# Side-chain swaps in a minibinder against a TlpA family protein

The target was a TlpA disulfide reductase family protein from Burkholderiales.

Target sequence: MKCFALVACIIFGSNAMGADLSVGSPAPDIQAKLLDSTTVFQLSQQHGKTVIVNFWATWCAPCKAEMPTLQAYFDKHKSDGLEILSISMDDPRDLPEVRKIAQQYSFQVAIKPDANIKALGRIWRMPTTFVIDREGILRKNGQVGDAAITMTELESLVTPLLSKAQ

Starting binder: GLTKRIEIIKKYIKEFRKLAEKIGIPIYFDDDEDIGDISYEEAYKIYKYLMERNPNATEIKKILEKLLEELKKEE

Predicted starting complex, target first:
């Protein structure tokens, strides 16, 4: 007897027109020259790694309060395919204070004038965090809902995206 | 005309940033070369976010309200 199953997964989702970033879509590329070198971070070259992109400033108390949590998480998982890029939104005149704070941390740091980040949309609040998985897919958009990331969310969202080292 | 209006919008954005930094409200306005391109909708979103979390921030509220008034004139 004939049995045919036509699986037509026609997803009538909203059309993502304009600049809004959709969780589940490919993350746009960004780049940043790192604070202490001529090294350039290029998001598109991080495939195979889960990437946290974090925005902060020296005058942002809640940003500075979460950075030790990001450092502890980075220490735990940097060998599990985790990268963290932290971008200061400070005025370039404050670069000495940015450097002083950044010296406490071992993840990658840049300052906004040395970065091309417009593809992530207007960063208007801080702290703001994006998560990009190993396939380059956006998994957290800090422009929508909760901007910051907590240790609870690091463990529930980011840890499952990490690879076990081979 | 238009040049003066763009200058007024940039002035309010700069005043907002200075005050937000001074009082420690972690809201940022991008002051890129395209600052005059912020839309009414974007500014209103920031205003709503500010008021929900900082109801006592009267001075910065006034700056945002003046900015919203200027942006609405382009409609």
């Amino acid at each position: 007897m004939k049995c045919f199953a036509l699986v037509a997964c026609i997803i009538f989702g909203s059309n993502a027109m304009g600049a809004d970033l959709s969780v589940g879509s490919p993350a746009p590329d960004i780049q940043a020259k790192l604070l202490d070198s001529t090294t350039v971070f290029q998001l598109s070259q991080q495939h195979g790694k889960t990437v946290i992109v974090n925005f902060w400033a020296t005058w942002c108390a809640p940003c500075k309060a979460e950075m030790p949590t990001l450092q502890a998480y980075f220490d735990k998982h940097k060998s599990d395919g985790l990268e963290i890029l932290s971008i200061s939104m400070d005025d370039p005149r404050d670069l000495p204070e940015v450097r002083k704070i950044a010296q406490q941390y071992s993840f990658q740091v840049a300052i906004k004038p040395d970065a091309n980040i417009k593809a992530l949309g207007r960063i208007w609040r801080m702290p703001t965090t994006f998560v990009i998985d190993r396939e380059g897919i956006l998994r957290k958009n800090g422009q929508v809902g909760d901007a910051a990331i907590t240790m609870t969310e690091l463990e529930s969202l980011v840890t499952p995206l990490l690879s076990k080292a081979q | 005309g238009l040049t003066k209006r763009i200058e007024i919008i940039k002035k309010y954005i700069k005043e907002f940033r200075k005050l937000a930094e001074k009082i420690g409200i972690p809201i940022y306005f991008d002051d890129d070369e395209d600052i005059g391109d912020i839309s009414y909708e974007e500014a209103y979103k920031i205003y709503k976010y500010l008021m929900e979390r900082n109801p006592n921030a009267t001075e910065i509220k006034k700056i945002l309200e003046k900015l919203l008034e200027e942006l609405k004139k382009e409609e």

All structures and changes in binding described here were computed, not measured.

## The first helix and the following loop

The first variant swapped the binder's Ile6 to Glu and Tyr28 to Gln, and in the prediction it looked like a step backward. Tyr28, in the loop, had rested against target Met89, Lys112 and Trp124. Gln kept the backbone hydrogen bond to target Trp124 but leaned on target Trp59 and Met126 instead. Position 6 made no lasting target contact, though a charge there might have unsettled the first helix. Either swap could have been responsible.

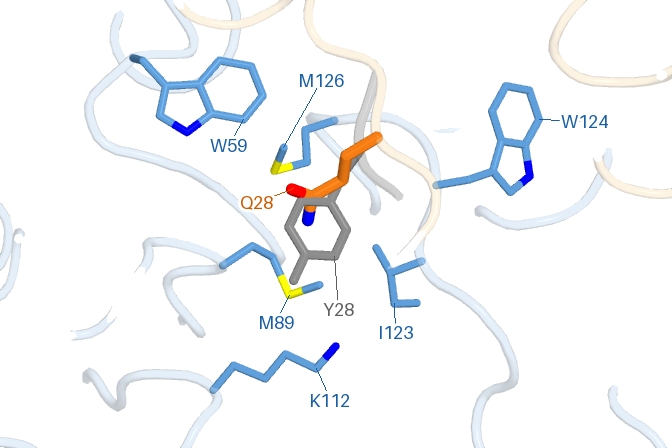
Tyr28 to Gln, with the old side chain in gray, the new in orange and target residues, including Met89, Lys112 and Trp124, in blue. The close-ups each come from a single predicted structure, whose polar contacts are dashed; the text follows the consensus of the predictions, so the two can differ.

Swapping Glu21 to Lys and Ile38 to Leu gave a stronger predicted binder than the start, and this variant became the parent. Lys21 still lay against target Trp59 and added a salt bridge to target Asp94, while Pro26 gained contact with target Met126. Leu38 met target Arg122 as Ile had. Lysine plausibly suited its site, offering methylenes to the indole and a positive tip to the carboxylate, but neither swap was tested alone.

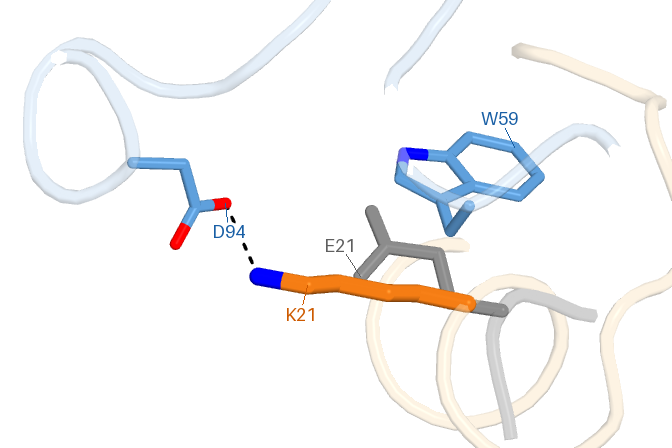
Glu21 to Lys, with target Trp59 and Asp94.

With Gly24 to Trp and Asp32 to Gln introduced, predicted affinity fell sharply. Gly24 had only grazed target Trp59, and Asp32 had no steady partner in the parent. The variant could not be placed reliably on the target, leaving no new contacts to interpret.

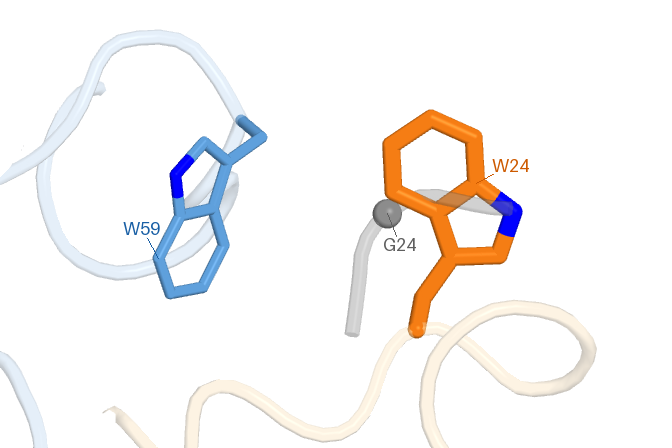
Gly24 to Trp, with target Trp59.

Gly24 to Leu, on its own, looked like a large step backward in the model. Again no trustworthy binding mode emerged, so replacing this glycine was enough to do the damage. Its faint contact with target Trp59 hardly explained that. More likely the loop needed a backbone conformation that glycine adopts easily, or had no room for a bulky side chain.

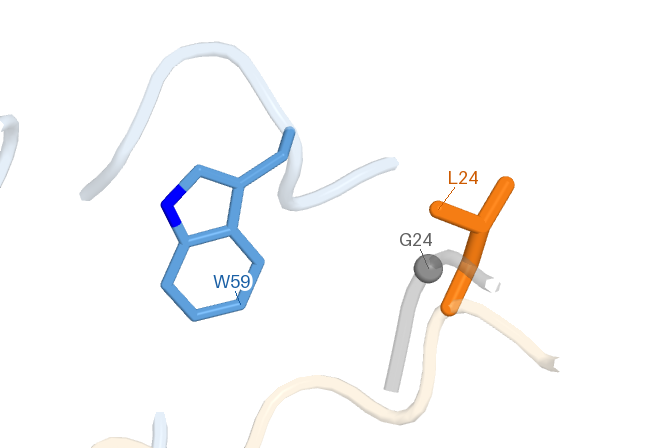
Gly24 to Leu, with target Trp59.

Against the parent, the Ile27 to Leu variant was predicted to be much the weaker binder. Ile27 had brushed target Trp59, Trp124 and Arg125, whereas Leu settled onto that Trp124 and the binder shifted. Pro26 and Tyr28 picked up target Trp59, but Lys21 lost both that ring and its salt bridge to target Asp94. Moving the side-chain branch away from the backbone may have changed how the loop sat.

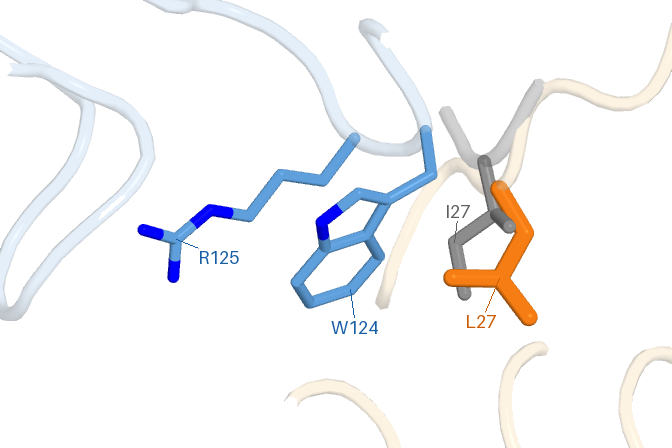
Ile27 to Leu, with target Trp124 and Arg125.

With Phe29 swapped to Leu, computed affinity rose, and this variant became the parent. Neither side chain touched the target consistently, so the contacts did not explain the gain. Perhaps the smaller residue fitted better within the binder and helped position the neighboring Tyr28 and Asp30.

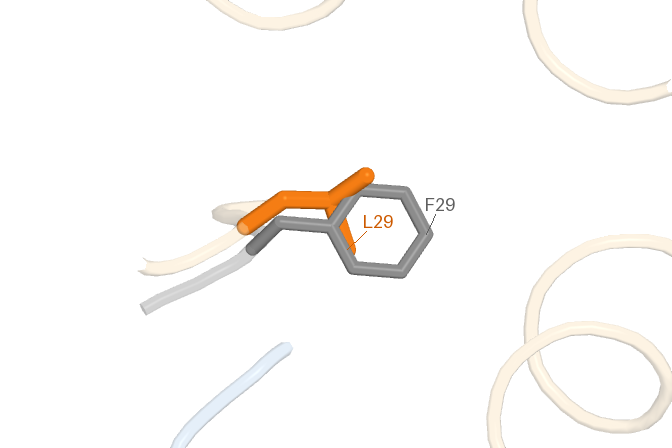
Phe29 to Leu, with no target residue near enough to draw.

## The loop beside target Arg122

The variant combining Asp37 to Ser with Met51 to Ile looked like a wash in the prediction, and neither swap was kept. Asp37 had only skimmed target Arg122, while Ser37 made a backbone hydrogen bond to it. Position 51, in the second helix, had no steady target contact before or after.

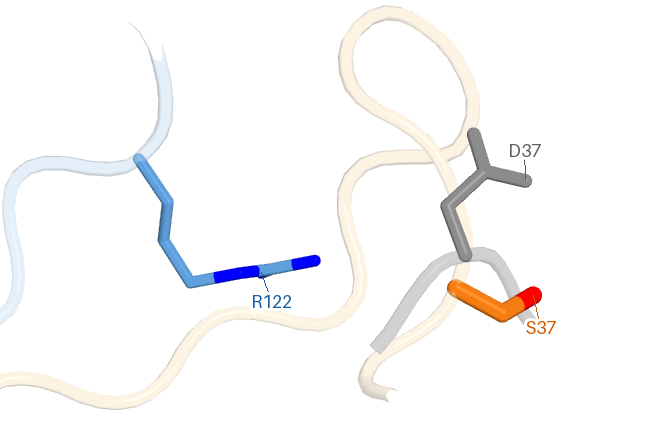
Asp37 to Ser in the double swap, with target Arg122.

Asp37 to Ser alone was predicted to bind about as well as the parent, which was retained. The same hydrogen bond to target Arg122 appeared, so Ile51 had probably not been masking a benefit. A bond like this may simply replace one made to water.

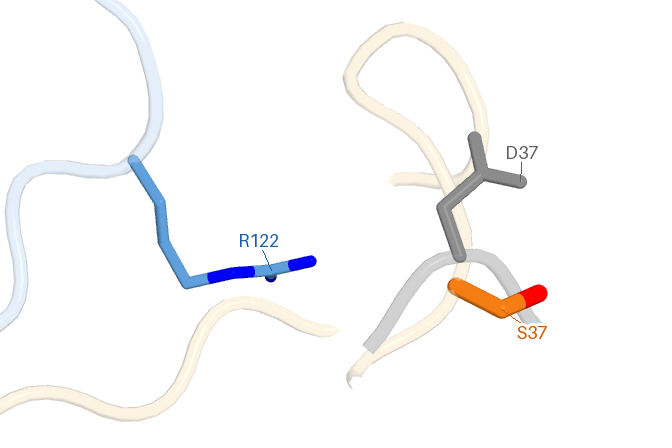
Asp37 to Ser alone, with target Arg122.

## Around target Trp59, Cys60 and Met126

With Lys21 to Glu and Pro26 to Val introduced, modelled affinity dropped steeply. Glu21 held neither target Trp59 nor target Asp94, whose negative charge it now shared. Val26 kept the backbone hydrogen bond to target Met126 and the contact with target Cys60, but traded packing against that methionine for target Trp59 and Pro62. The binder shifted, and Asp30 lost its salt bridge to target Lys112.

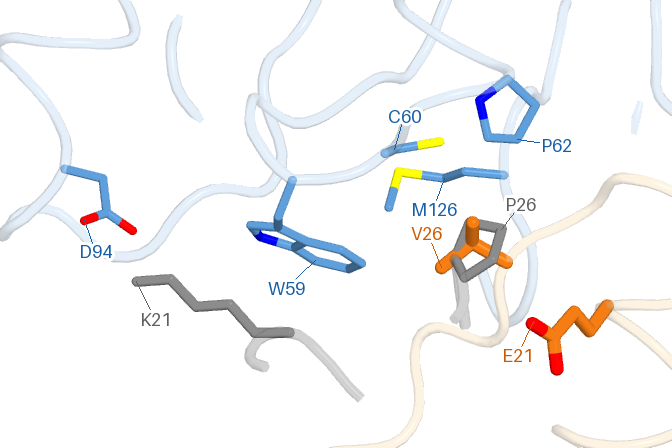
Pro26 to Val and Lys21 to Glu, with target Trp59, Cys60, Pro62, Asp94 and Met126.

Pro26 to Val by itself also looked like a predicted step backward, though a smaller one. Val made the same contacts as in the double swap, and the binder again moved, taking Lys21 off target Trp59 and Asp94. Proline's rigid ring probably helped hold the loop in register. The heavier loss with Glu21 suggested that the residue at 21 mattered as well.

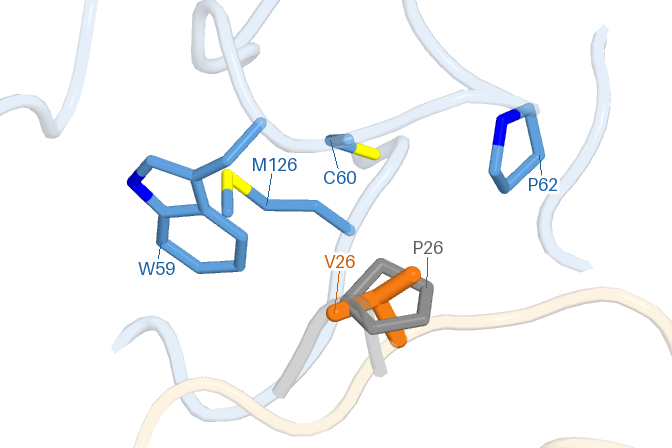
Pro26 to Val, with target Trp59, Cys60, Pro62 and Met126.

Compared with the parent, the variant carrying Gly24 to Val and Ile46 to Phe was expected to bind far more weakly. Gly24 had sat at the edge of target Trp59 and Ile46 against target Trp124, but now no dependable complex was found. Losing the glycine could have sufficed, judging by Leu24, so the effect of Phe46 remained unknown.

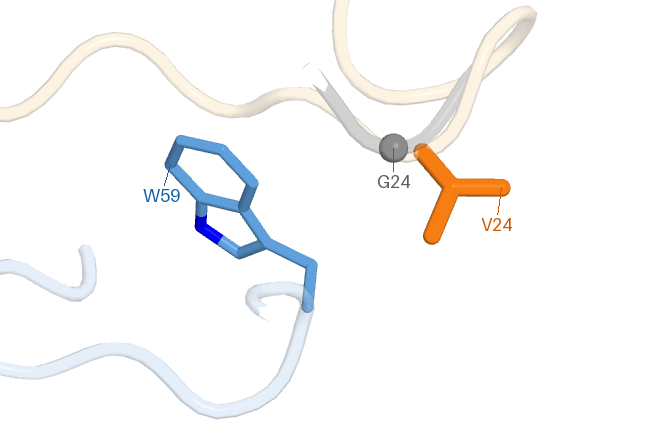
Gly24 to Val, with target Trp59, the variant overlaid on the parent's pose.

## Around target Lys112 and Trp124, and the periphery

With Glu7 to Lys and Tyr28 to Gln introduced, predicted affinity held steady, and the parent stayed. Gln28 gave up tyrosine's packing against target Met89 and Lys112, but hydrogen-bonded to that methionine's backbone and kept the main-chain bond to target Trp124. Asp34 gained contact with target Lys118, while position 7 stayed off the interface. The aromatic ring thus seemed dispensable, at least alongside Lys7.

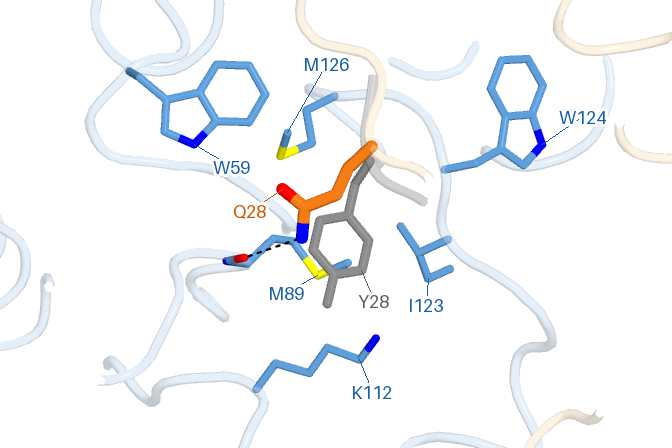
Tyr28 to Gln, with target residues including Met89, Lys112 and Trp124.

Pairing Glu7 to Lys with Asp37 to Ser looked like another computed wash and was not carried forward. Ser37 again bonded through its backbone to target Arg122, and Lys7 found no partner on the target. Since Ser37 had been neutral alone, the charge reversal at 7 probably mattered little.

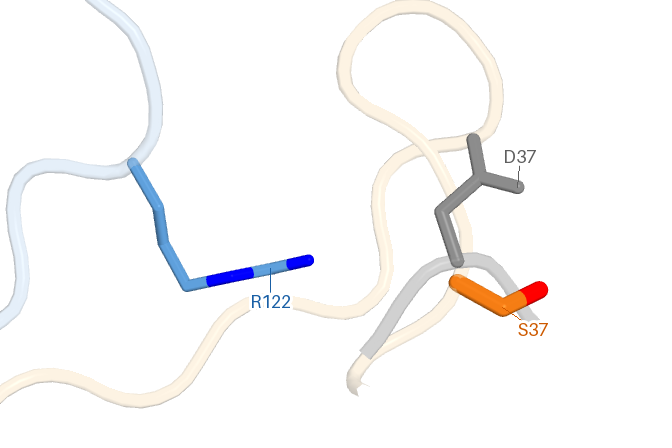
Asp37 to Ser, with target Arg122.

The Ile46 to Leu variant was predicted to be a far weaker binder than the parent. Both side chains lay against target Trp124, and elsewhere Pro26 merely exchanged packing on target Met126 for target Pro62. Those differences did not account for so large a loss. Isoleucine's particular shape may have mattered for seating the second helix against the indole.

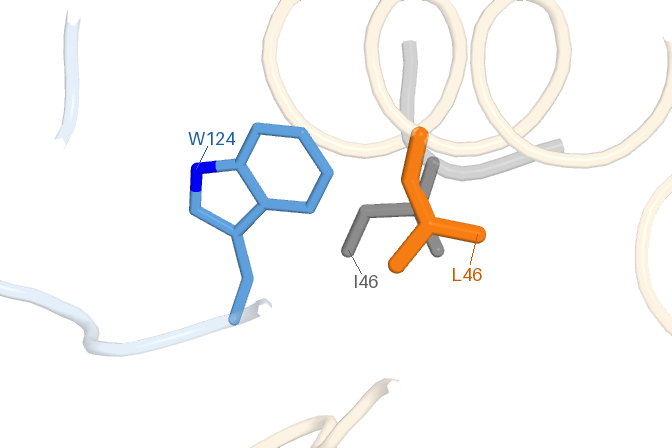
Ile46 to Leu, with target Trp124.

With Ser39 swapped to Thr, modelled affinity stayed about level, and the parent was kept. Neither residue engaged the target steadily from this loop position, which apparently had room for an extra methyl group.

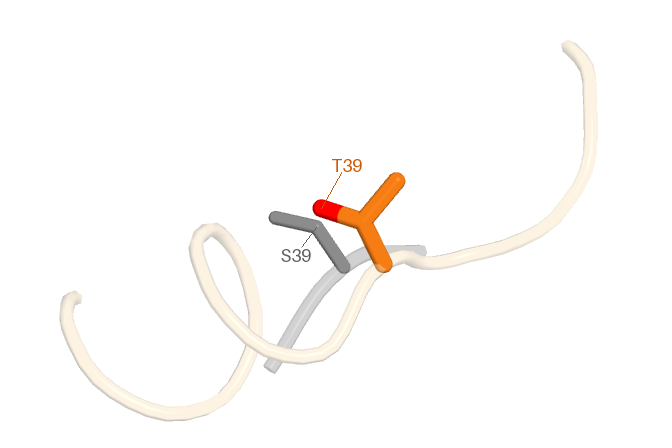
Ser39 to Thr, with no target residue near enough to draw.

The variant with Tyr12 to Ile and Tyr28 to Gln looked like a step backward in the prediction. Gln28 again lost the ring's packing and bonded to the backbones of target Met89 and Trp124. It also touched target Trp59, while Glu42 stopped packing against target Arg122. Position 12 had no steady target contact. Because Gln28 had been tolerated with Lys7, Ile12 may have disturbed the binder's own packing, though it was never tested alone.

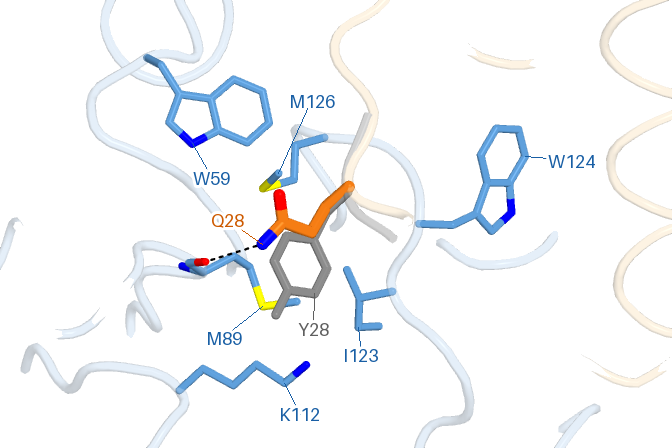
Tyr28 to Gln, with target residues including Trp59, Met89 and Trp124.

Swapping Ala20 to Tyr and Asp34 to Trp gave a far weaker predicted binder than the parent. Ala20 had only just reached target Trp59, and Asp34 target Lys118. With both aromatics present, the model found no convincing placement for the binder. Either might have crowded the interface rim or disrupted the fold.

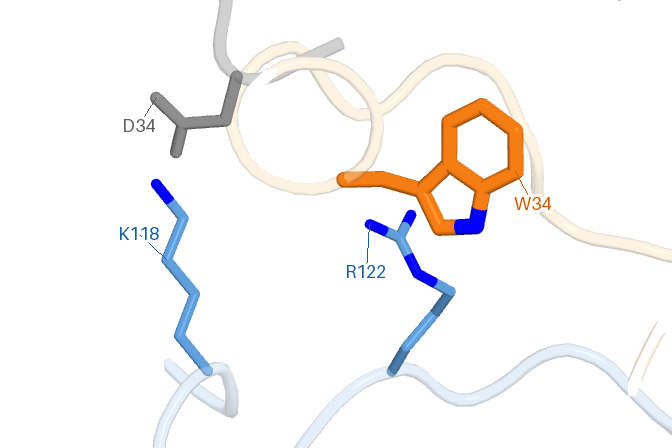
Asp34 to Trp, with target Lys118 and Arg122, the variant overlaid on the parent's pose.

## The whole interface

The best design carried Glu21 to Lys, Phe29 to Leu and Ile38 to Leu. It was predicted to bind far better than the start, with a confidently modelled interface.

Final binder: GLTKRIEIIKKYIKEFRKLAKKIGIPIYLDDDEDIGDLSYEEAYKIYKYLMERNPNATEIKKILEKLLEELKKEE

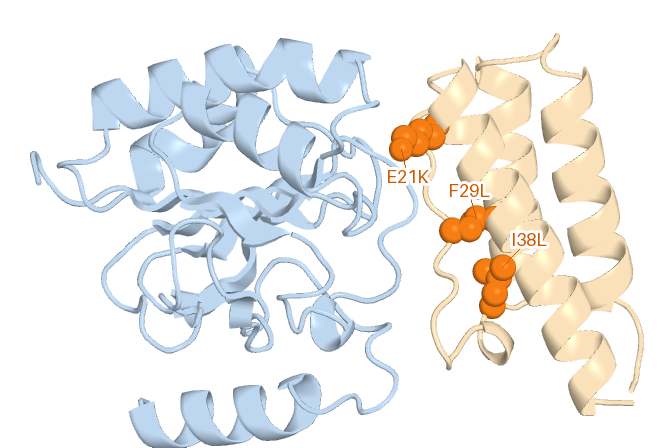
The final complex, with the target in pale blue, the binder in pale orange and side chains that differ from the start as orange spheres.

The predictions favored a binder loop that paired backbone to backbone with the target, Pro26 with target Met126 and Tyr28 with target Trp124. That loop did best with glycine at 24, proline at 26, isoleucine at 27 and leucine at 29. Tyrosine at 28 covered target Met89 and Lys112, and glutamine matched it in only one combination. From the second helix, Ile46 and Tyr49 supplied hydrophobic surface for target Trp124.

Complementary charges surrounded this center in the favored model. The binder's Arg17 and Lys21 met target Asp91 and Asp94, and its Asp30 and Glu42 met target Lys112 and Arg122, with Leu38 also resting on that arginine. Of these charged positions, only 21 was varied.

The predictions argued against bulky replacements for Gly24, valine at 26, large aromatics at 20 and 34 together, and even the seemingly mild isoleucine-to-leucine swap at 27 or 46. They favored preserving the loop's shape and seating over collecting extra contacts.